# Fitting a minibinder to ribosomal protein uL10

An arginine stands near the start of a leucine-rich helix in the large ribosomal subunit protein uL10 of Lactobacillus delbrueckii subsp. bulgaricus, a charged landmark beside an oily surface. That region was the target for a 68-residue minibinder. Every effect on binding described here, like every structure, was predicted by computer and not measured.

Target sequence: MSQAIIAAKAKFVEEFAEELKSAKSIVVINYLGLTVDQVTAFRAELRESNAKMKVVKNTYLRRAAAQAGLDDLAPVFVGPSAVIYTDDEDNVTAPARIAADYAKKFDVVEIKGGALEGQVATKEQVEELAAIPGREGLLSMLLSVLQAPVRNFAYVVKAVAESKEESAE

Starting binder: NKNFEKFKKIGAEILKALMSYKGSKKTYKELFELIKDLKKAGKELEKGNLKEFEKLMRKMKKKVKKLA

Modelled complex:
């Protein structure tokens, strides 16, 4: 084909490799079988968490991963693959979590592996990350943990203090 | 109650770290583990198991210091 098309594909691979290199988390899925509406909803949900999904030919995925220092990821690029990734430090779990949610909803979606902060991760490691709540979930969990013992002790301590004050008067 | 105040203080430090978190996957995972440790420490405190409570408090204090 034209030299302009060859140059454009090479530039795409270079730019994609830089995105993968700077990504905080990367998840690779099998996605073939999702409807257009389902893919659109998937992309919208990812966008809300500052994550992206790219469907790329496996030859270009392997080239980009190699340039990003993620050569060990190459075995997962078999069959139709999509790459979900983010460079947002506040949303490190989002690619894994959203991908896992879609794998539960749709049999055609399968997590194949990924990379976490430049280190290649197995499917099982990605799924472990998916189980970690997002930042708001962690905050909710922390507040729940603090409220239960604090409420119990505060109530007991207050009741005892009030009893002593009444006795002293 | 000194043990209850220690529990609250560590919780506040974890909250501060969570609110200011701009970190790696390691930091995010450490925050999750800290919250689970705090939950366990709260349960041990309710049971009166002060030896296990203090062990967990020391563990969490070291971890929170690393996040700061």
């Amino acid at each position: 084909m034209s030299q302009a098309i060859i140059a454009a594909k090479a530039k795409f691979v270079e730019e994609f490799a830089e995105e993968l290199k700077s990504a905080k988390s990367i998840v690779v899925i099998n996605y073939l079988g999702l409807t257009v509406d389902q893919v659109t909803a998937f992309r919208a949900e990812l966008r809300e968490s500052n994550a992206k999904m790219k469907v790329v030919k496996n030859t270009y995925l392997r080239r980009a991963a190699a340039q990003a220092g993620l050569d060990d990821l190459a075995p997962v690029f078999v069959g139709p693959s999509a790459v979900i990734y983010t460079d947002d430090e506040d949303n490190v779990t989002a690619p894994a979590r959203i991908a896992a949610d879609y794998a539960k909803k749709f049999d055609v979606v399968e997590i194949k592996g990924g990379a976490l902060e430049g280190q290649v991760a197995t499917k099982e490691q990605v799924e472990e990350l998916a189980a970690i709540p997002g930042r708001e979930g962690l905050l909710s969990m922390l507040l729940s943990v603090l409220q239960a013992p604090v409420r119990n002790f505060a109530y007991v301590v207050k009741a005892v203090a009030e009893s002593k004050e009444e006795s002293a008067e | 109650n000194k043990n209850f105040e220690k529990f609250k203080k560590i919780g506040a430090e974890i909250l501060k770290a969570l609110m200011s978190y701009k970190g790696s996957k390691k930091t995010y995972k450490e925050l999750f583990e800290l919250i689970k440790d705090l939950k366990k420490a709260g349960k041990e405190l309710e049971k009166g198991n002060l030896k296990e409570f203090e062990k967990l408090m020391r563990k969490m204090k070291k971890k929170v210091k690393k996040l700061a």

The arginine was target R135. The binder's first two helices lay along the target's L138, L139, M141, L142, V145 and L146, while the start of its second helix reached toward L116 and E117. Throughout, positions up to 68 refer to the binder and higher ones to the target. Each trial modified the current lead, the best design up to that point, and was judged against it.

## Around R135 and along its helix

Trial 1, L18D with Y28H, was computed to be unfavorable. On the first helix, L18 had rested against target L138 and L139 and made a backbone hydrogen bond to R135. Aspartate traded these for a bond to the L139 backbone. On the second helix, H28 lost tyrosine's contact with I132 and its bonds to the G134 and R135 backbones. Either replacement could have been responsible.

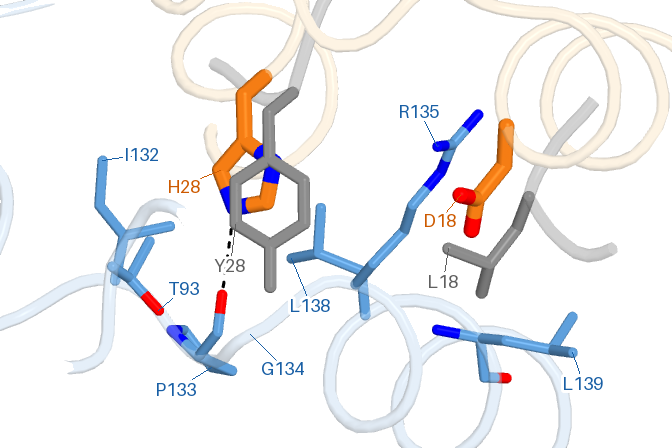
Y28H and L18D near target I132, R135, L138 and L139, with old side chains in gray, new ones in orange and target residues in blue. These views use one predicted model apiece and draw its polar contacts as dashes; the text goes by what most predictions agree on, which may be fewer bonds.

In trial 2, I14T and L38N were computed to be strongly unfavorable. I14 had touched target L142, and L38 had covered V145 and L146. The variant could not be placed reliably, but putting polar groups against this greasy surface was a plausible cause.

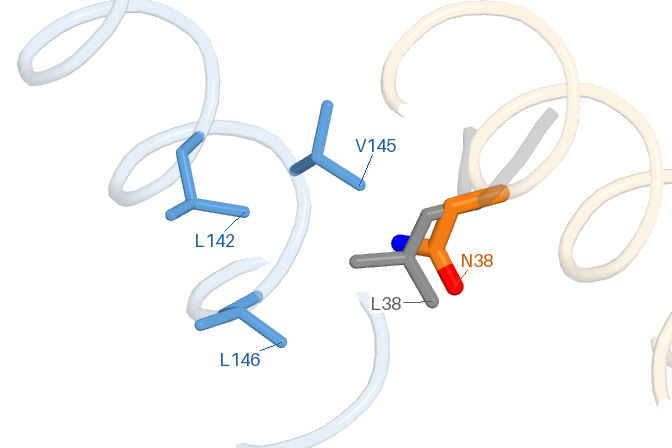
L38N beside target L142, V145 and L146, with the variant overlaid on the earlier pose.

Trial 3 paired F4M with Y28D and came out neutral. Methionine gave up phenylalanine's contacts with target P149, V150 and F153, and D28 only grazed T93, I132 and L138. The binder shifted, losing the K25 backbone bond to E117 and the K29 salt bridge to E128. The contacts did not explain why so much loss was tolerated.

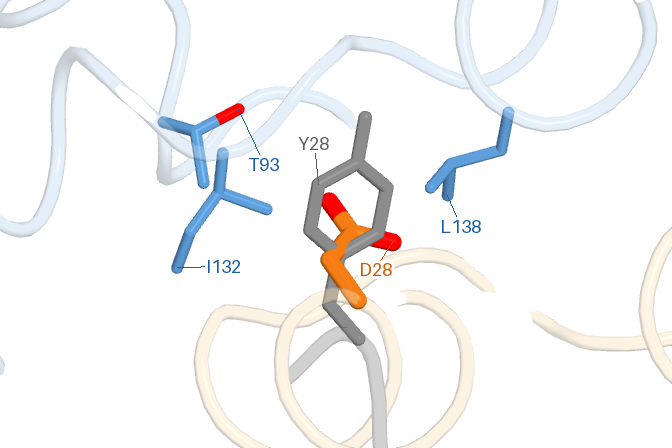
Y28D near target T93, I132 and L138, with the old binder overlaid on the new pose.

S24K and E46L, in trial 4, were computed to be unfavorable. Both original residues were peripheral: S24, in the loop between the first two helices, brushed target E117, and E46 skimmed A148, P149 and N152. With no dependable model of the new complex, the cause remained unclear.

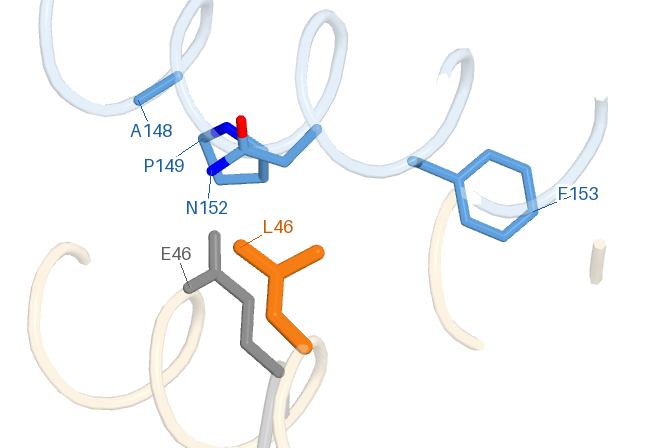
E46L with target A148, P149, N152 and F153.

Trial 5 combined I35W with E46D and was computed to be highly unfavorable. I35, midway along the second helix, had nestled among target L138, M141 and L142. Tryptophan may have been too bulky for that spot, although the variant's placement was uncertain and E46D could have contributed.

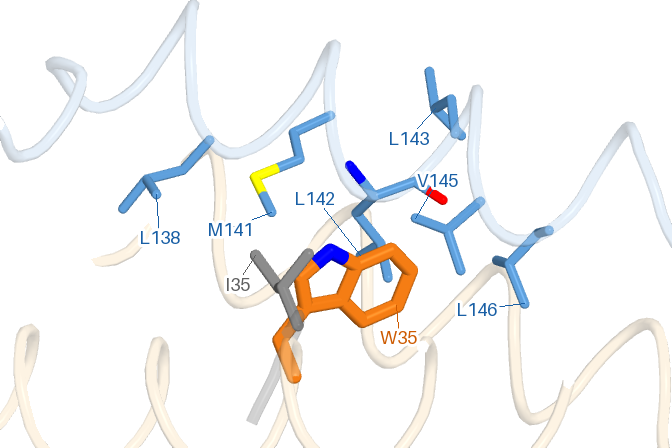
I35W near target L138, M141, L142 and V145, with the variant superimposed on the earlier pose.

For trial 6, the computed effect of F4A and L18R was also strongly unfavorable. Alanine removed the ring that had met target P149, V150 and F153, while arginine brought a charge to the position facing L138 and L139. No trustworthy arrangement emerged. Since trial 3 had tolerated losing the F4 contacts, L18R was the likelier culprit.

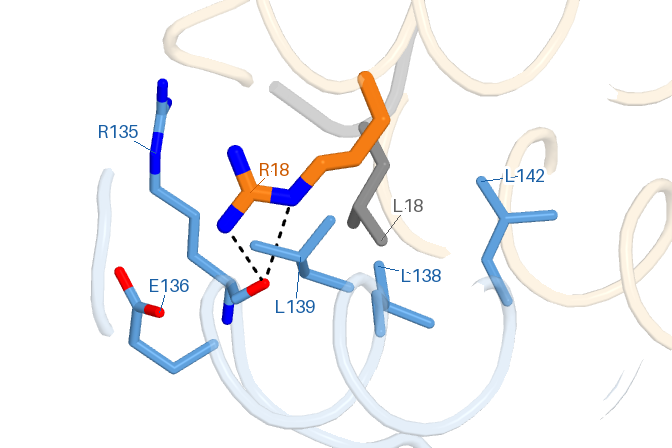
L18R with target R135, E136, L138, L139 and L142.

## The L116 patch and the surface around M141

Trial 7, S24T with K25V, was computed to be favorable and became the current lead. T24 touched target E117 as lightly as serine had. At the start of the second helix, V25 kept the L116 contact and the backbone bond to E117, and added packing against E117 and L129. A branched, nonpolar side chain probably suited these leucines better than a flexible, charged lysine.

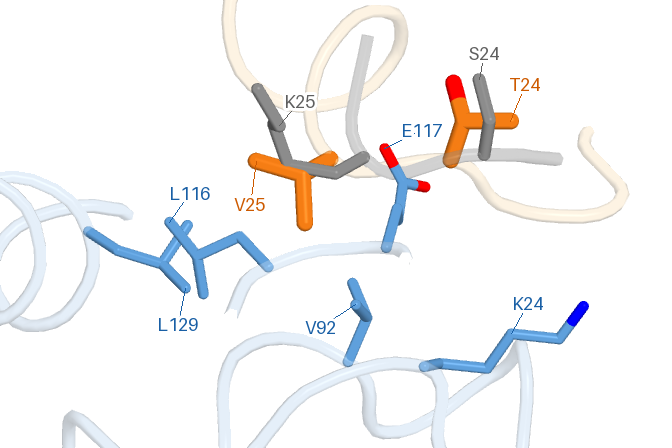
K25V and S24T near target V92, L116, E117 and L129.

In trial 8, I35G and L38I were computed to be unfavorable. Without a side chain, position 35 lost target L138 and scarcely reached M141 and L142, while I38 held V145 but let go of L146. New contacts from L15 to L143 and L146 apparently did not compensate. Glycine may also have loosened the binder's helix.

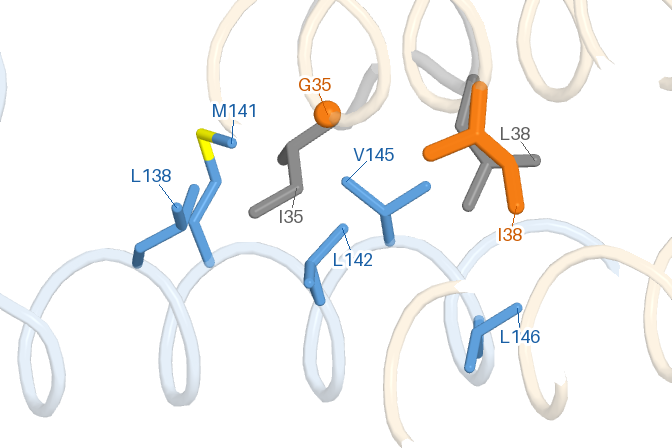
I35G and L38I facing target L138, M141, L142, V145 and L146.

F32H and K51R made little computed difference in trial 9 and were not kept. Histidine met the same target residues as phenylalanine, I132, P133, L138 and M141, suggesting that either flat ring fitted. Position 51, on the third helix, had no lasting contact with the target before or after.

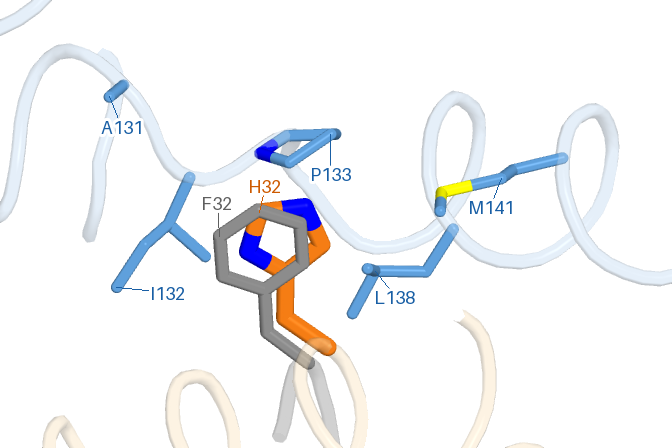
F32H among target I132, P133, L138 and M141.

Trial 10, L15F with G23P, was likewise computed to be neutral. F15 reached target L139 as well as L142, and the loop proline settled against E89, but Y28 lost its bond to the R135 backbone. The extra packing brought no net predicted benefit, so the current lead stood.

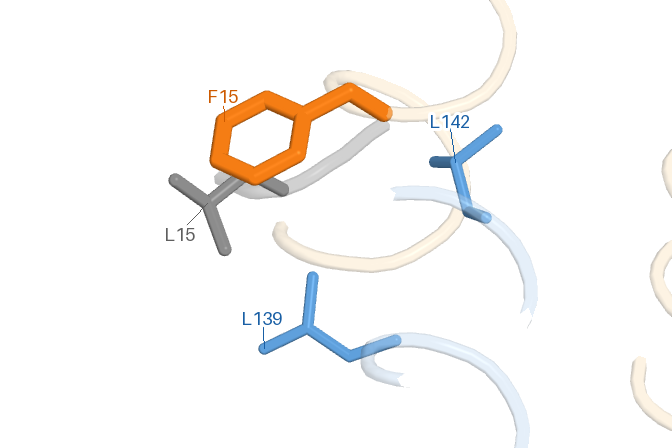
L15F beside target L139 and L142.

Trial 11 joined V25I to F32H and was computed to be favorable, so both were carried forward. Isoleucine, larger by one carbon, retained valine's contacts and also reached target V92. H32 stayed against P133, L138 and M141 but lost I132. Given the neutral result with F32H in trial 9, better filling of the hydrophobic patch by I25 was the likely explanation.

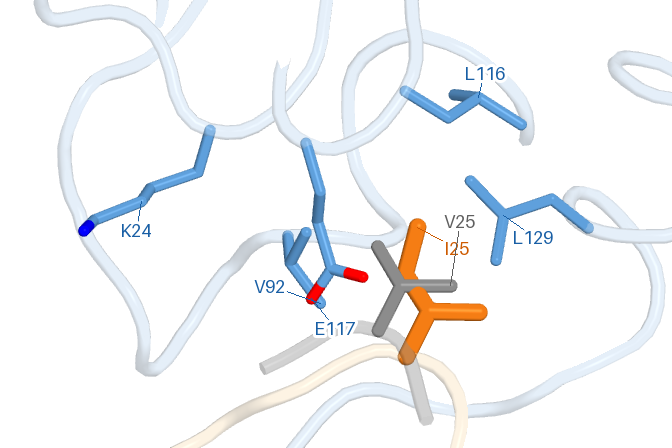
V25I with target V92, L116, E117 and L129.

In trial 12, the reversals T24S and H32F were computed to be neutral and were not adopted. S24 still only brushed target E117, while F32 regained I132 and Y28 bonded to the P133 and G134 backbones. This variant differed from the starting binder only by K25I yet matched the current lead, which pointed to position 25 as the source of the gains so far.

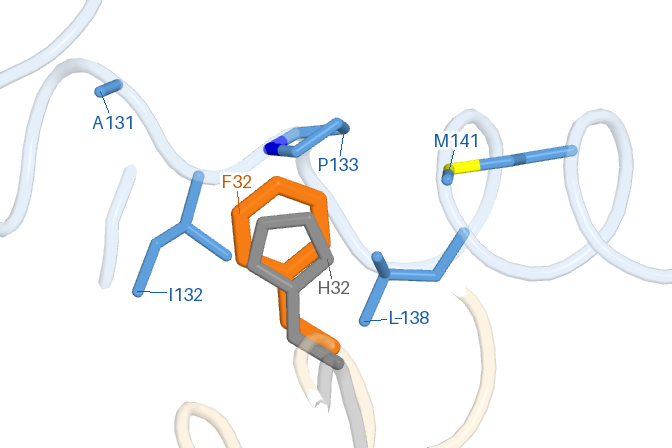
H32F among target I132, P133, L138 and M141.

## The binder's loop and its flanking helices

Trial 13, Y21R with K65R, was computed to be strongly favorable and gave a new current lead. Loop residue 21 made a backbone hydrogen bond to target R135 with either side chain, and position 65, on the third helix, made no stable target contact. L18 gained packing against R135, but the contacts did not account for so large an effect, and neither replacement could be credited alone.

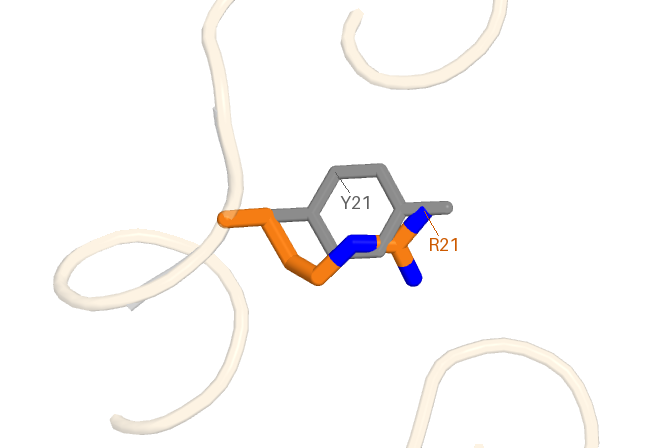
Y21R with the old binder overlaid on the new pose and no target residue near enough to draw.

The computed effect of L18A and K22H in trial 14 was unfavorable. Alanine preserved the backbone bond to target R135 but lost leucine's packing on R135, L138 and L139. Position 22 remained at the fringe of E89 and R135. Together with the aspartate and arginine variants, this suggested that position 18 needed nonpolar bulk.

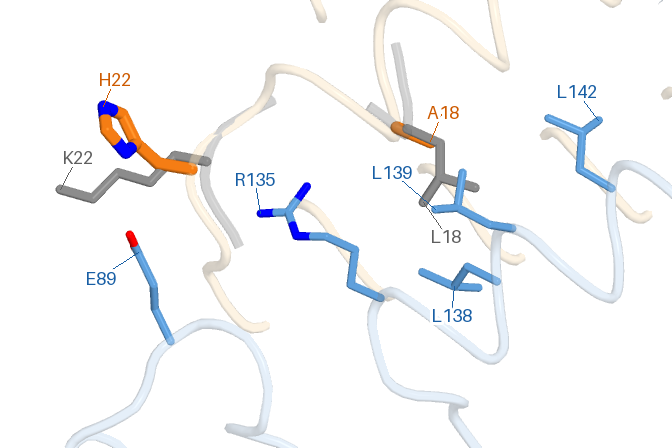
L18A and K22H near target E89, R135, L138 and L139.

Trial 15, K16R with L38I, was computed to be neutral and left the current lead in place. Neither residue at position 16 engaged the target steadily. I38 again kept V145 and lost L146, while M19 picked up L139. This tolerance suggested that glycine had been the main problem in trial 8.

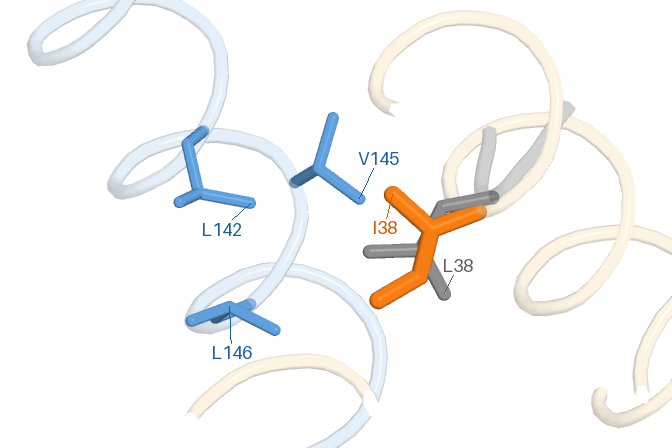
L38I beside target L142, V145 and L146.

In trial 16, Y28K and K36R were computed to be unfavorable. By then Y28 lay against target D90, V92, R135 and L138 and bonded to the E89 backbone, whereas lysine kept only V92. The R21 bond to R135 disappeared, as did a faint contact between position 36 and M141. Losing the ring may have mattered in this pose, although the shifted binder of trial 3 had managed without it.

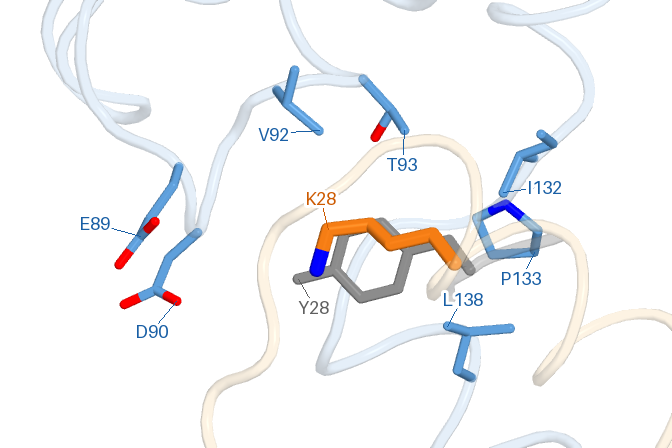
Y28K near target E89, D90, V92 and L138.

L15F and I35V, in trial 17, had a neutral computed effect and were not retained. F15 again added target L139, while the shorter V35 held M141 and L142 but no longer reached L138. Valine apparently preserved enough of isoleucine's branched, oily shape, at least alongside F15.

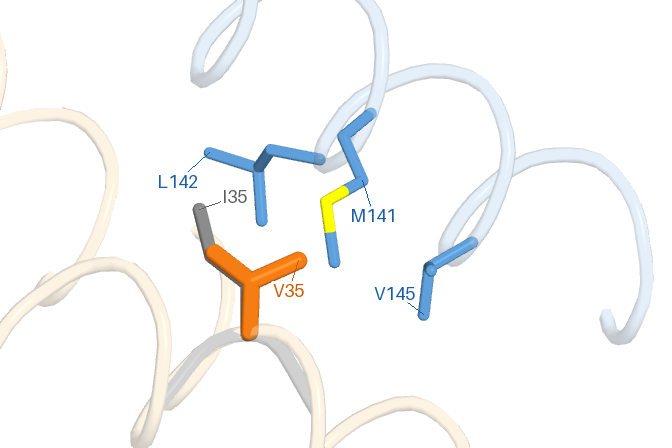
I35V by target M141, L142 and V145, with the old binder superimposed on the new pose.

Trial 18 paired K8M with G23P and was computed to be unfavorable. M8 gained a contact with target L146 as L38 lost its own. P23 leaned on E89, and the R21 backbone bond to R135 was lost. Proline had been tolerated in trial 10, so the cause could have been M8, or a stiffer loop that fitted poorly once R21 was present.

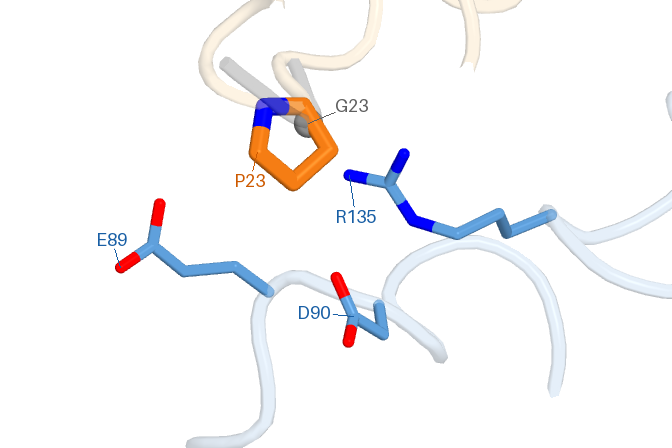
G23P with target E89, D90 and R135.

## What uL10 wants from a binder

The best design came from trial 13 and carried Y21R, S24T, K25I, F32H and K65R. It was computed to be far more favorable than the start, with a confidently predicted interface.

Final binder: NKNFEKFKKIGAEILKALMSRKGTIKTYKELHELIKDLKKAGKELEKGNLKEFEKLMRKMKKKVRKLA

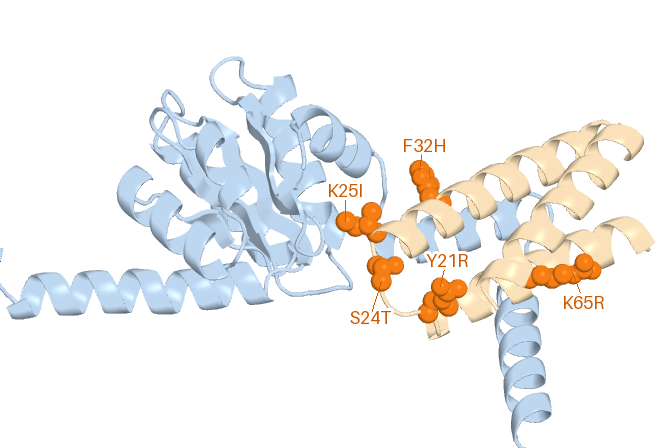
The final complex, with the target in pale blue, the binder in pale orange and side chains that differ from the start as orange spheres.

The predictions favored a nonpolar face along the target helix: I14 and L15 against L142, L18 against R135, L138 and L139, a medium branched residue at 35 against M141 and L142, and leucine or isoleucine at 38 against V145. The clearest single preference was isoleucine at 25, spanning target V92, L116 and L129.

Position 32 accepted either phenylalanine or histidine over P133 and M141. Tyrosine at 28 bridged the target's E89 loop and L138, though it was not indispensable. The best model also held R135 through backbone bonds from positions 18 and 21, and arginines at 21 and 65 were favored as a pair for reasons left unresolved.

The predictions disfavored designs with charge or alanine at 18, glycine or tryptophan at 35, or polar residues at both 14 and 38. Those warnings came from paired replacements, but together they argued for keeping the central face oily and its side chains matched to the space available.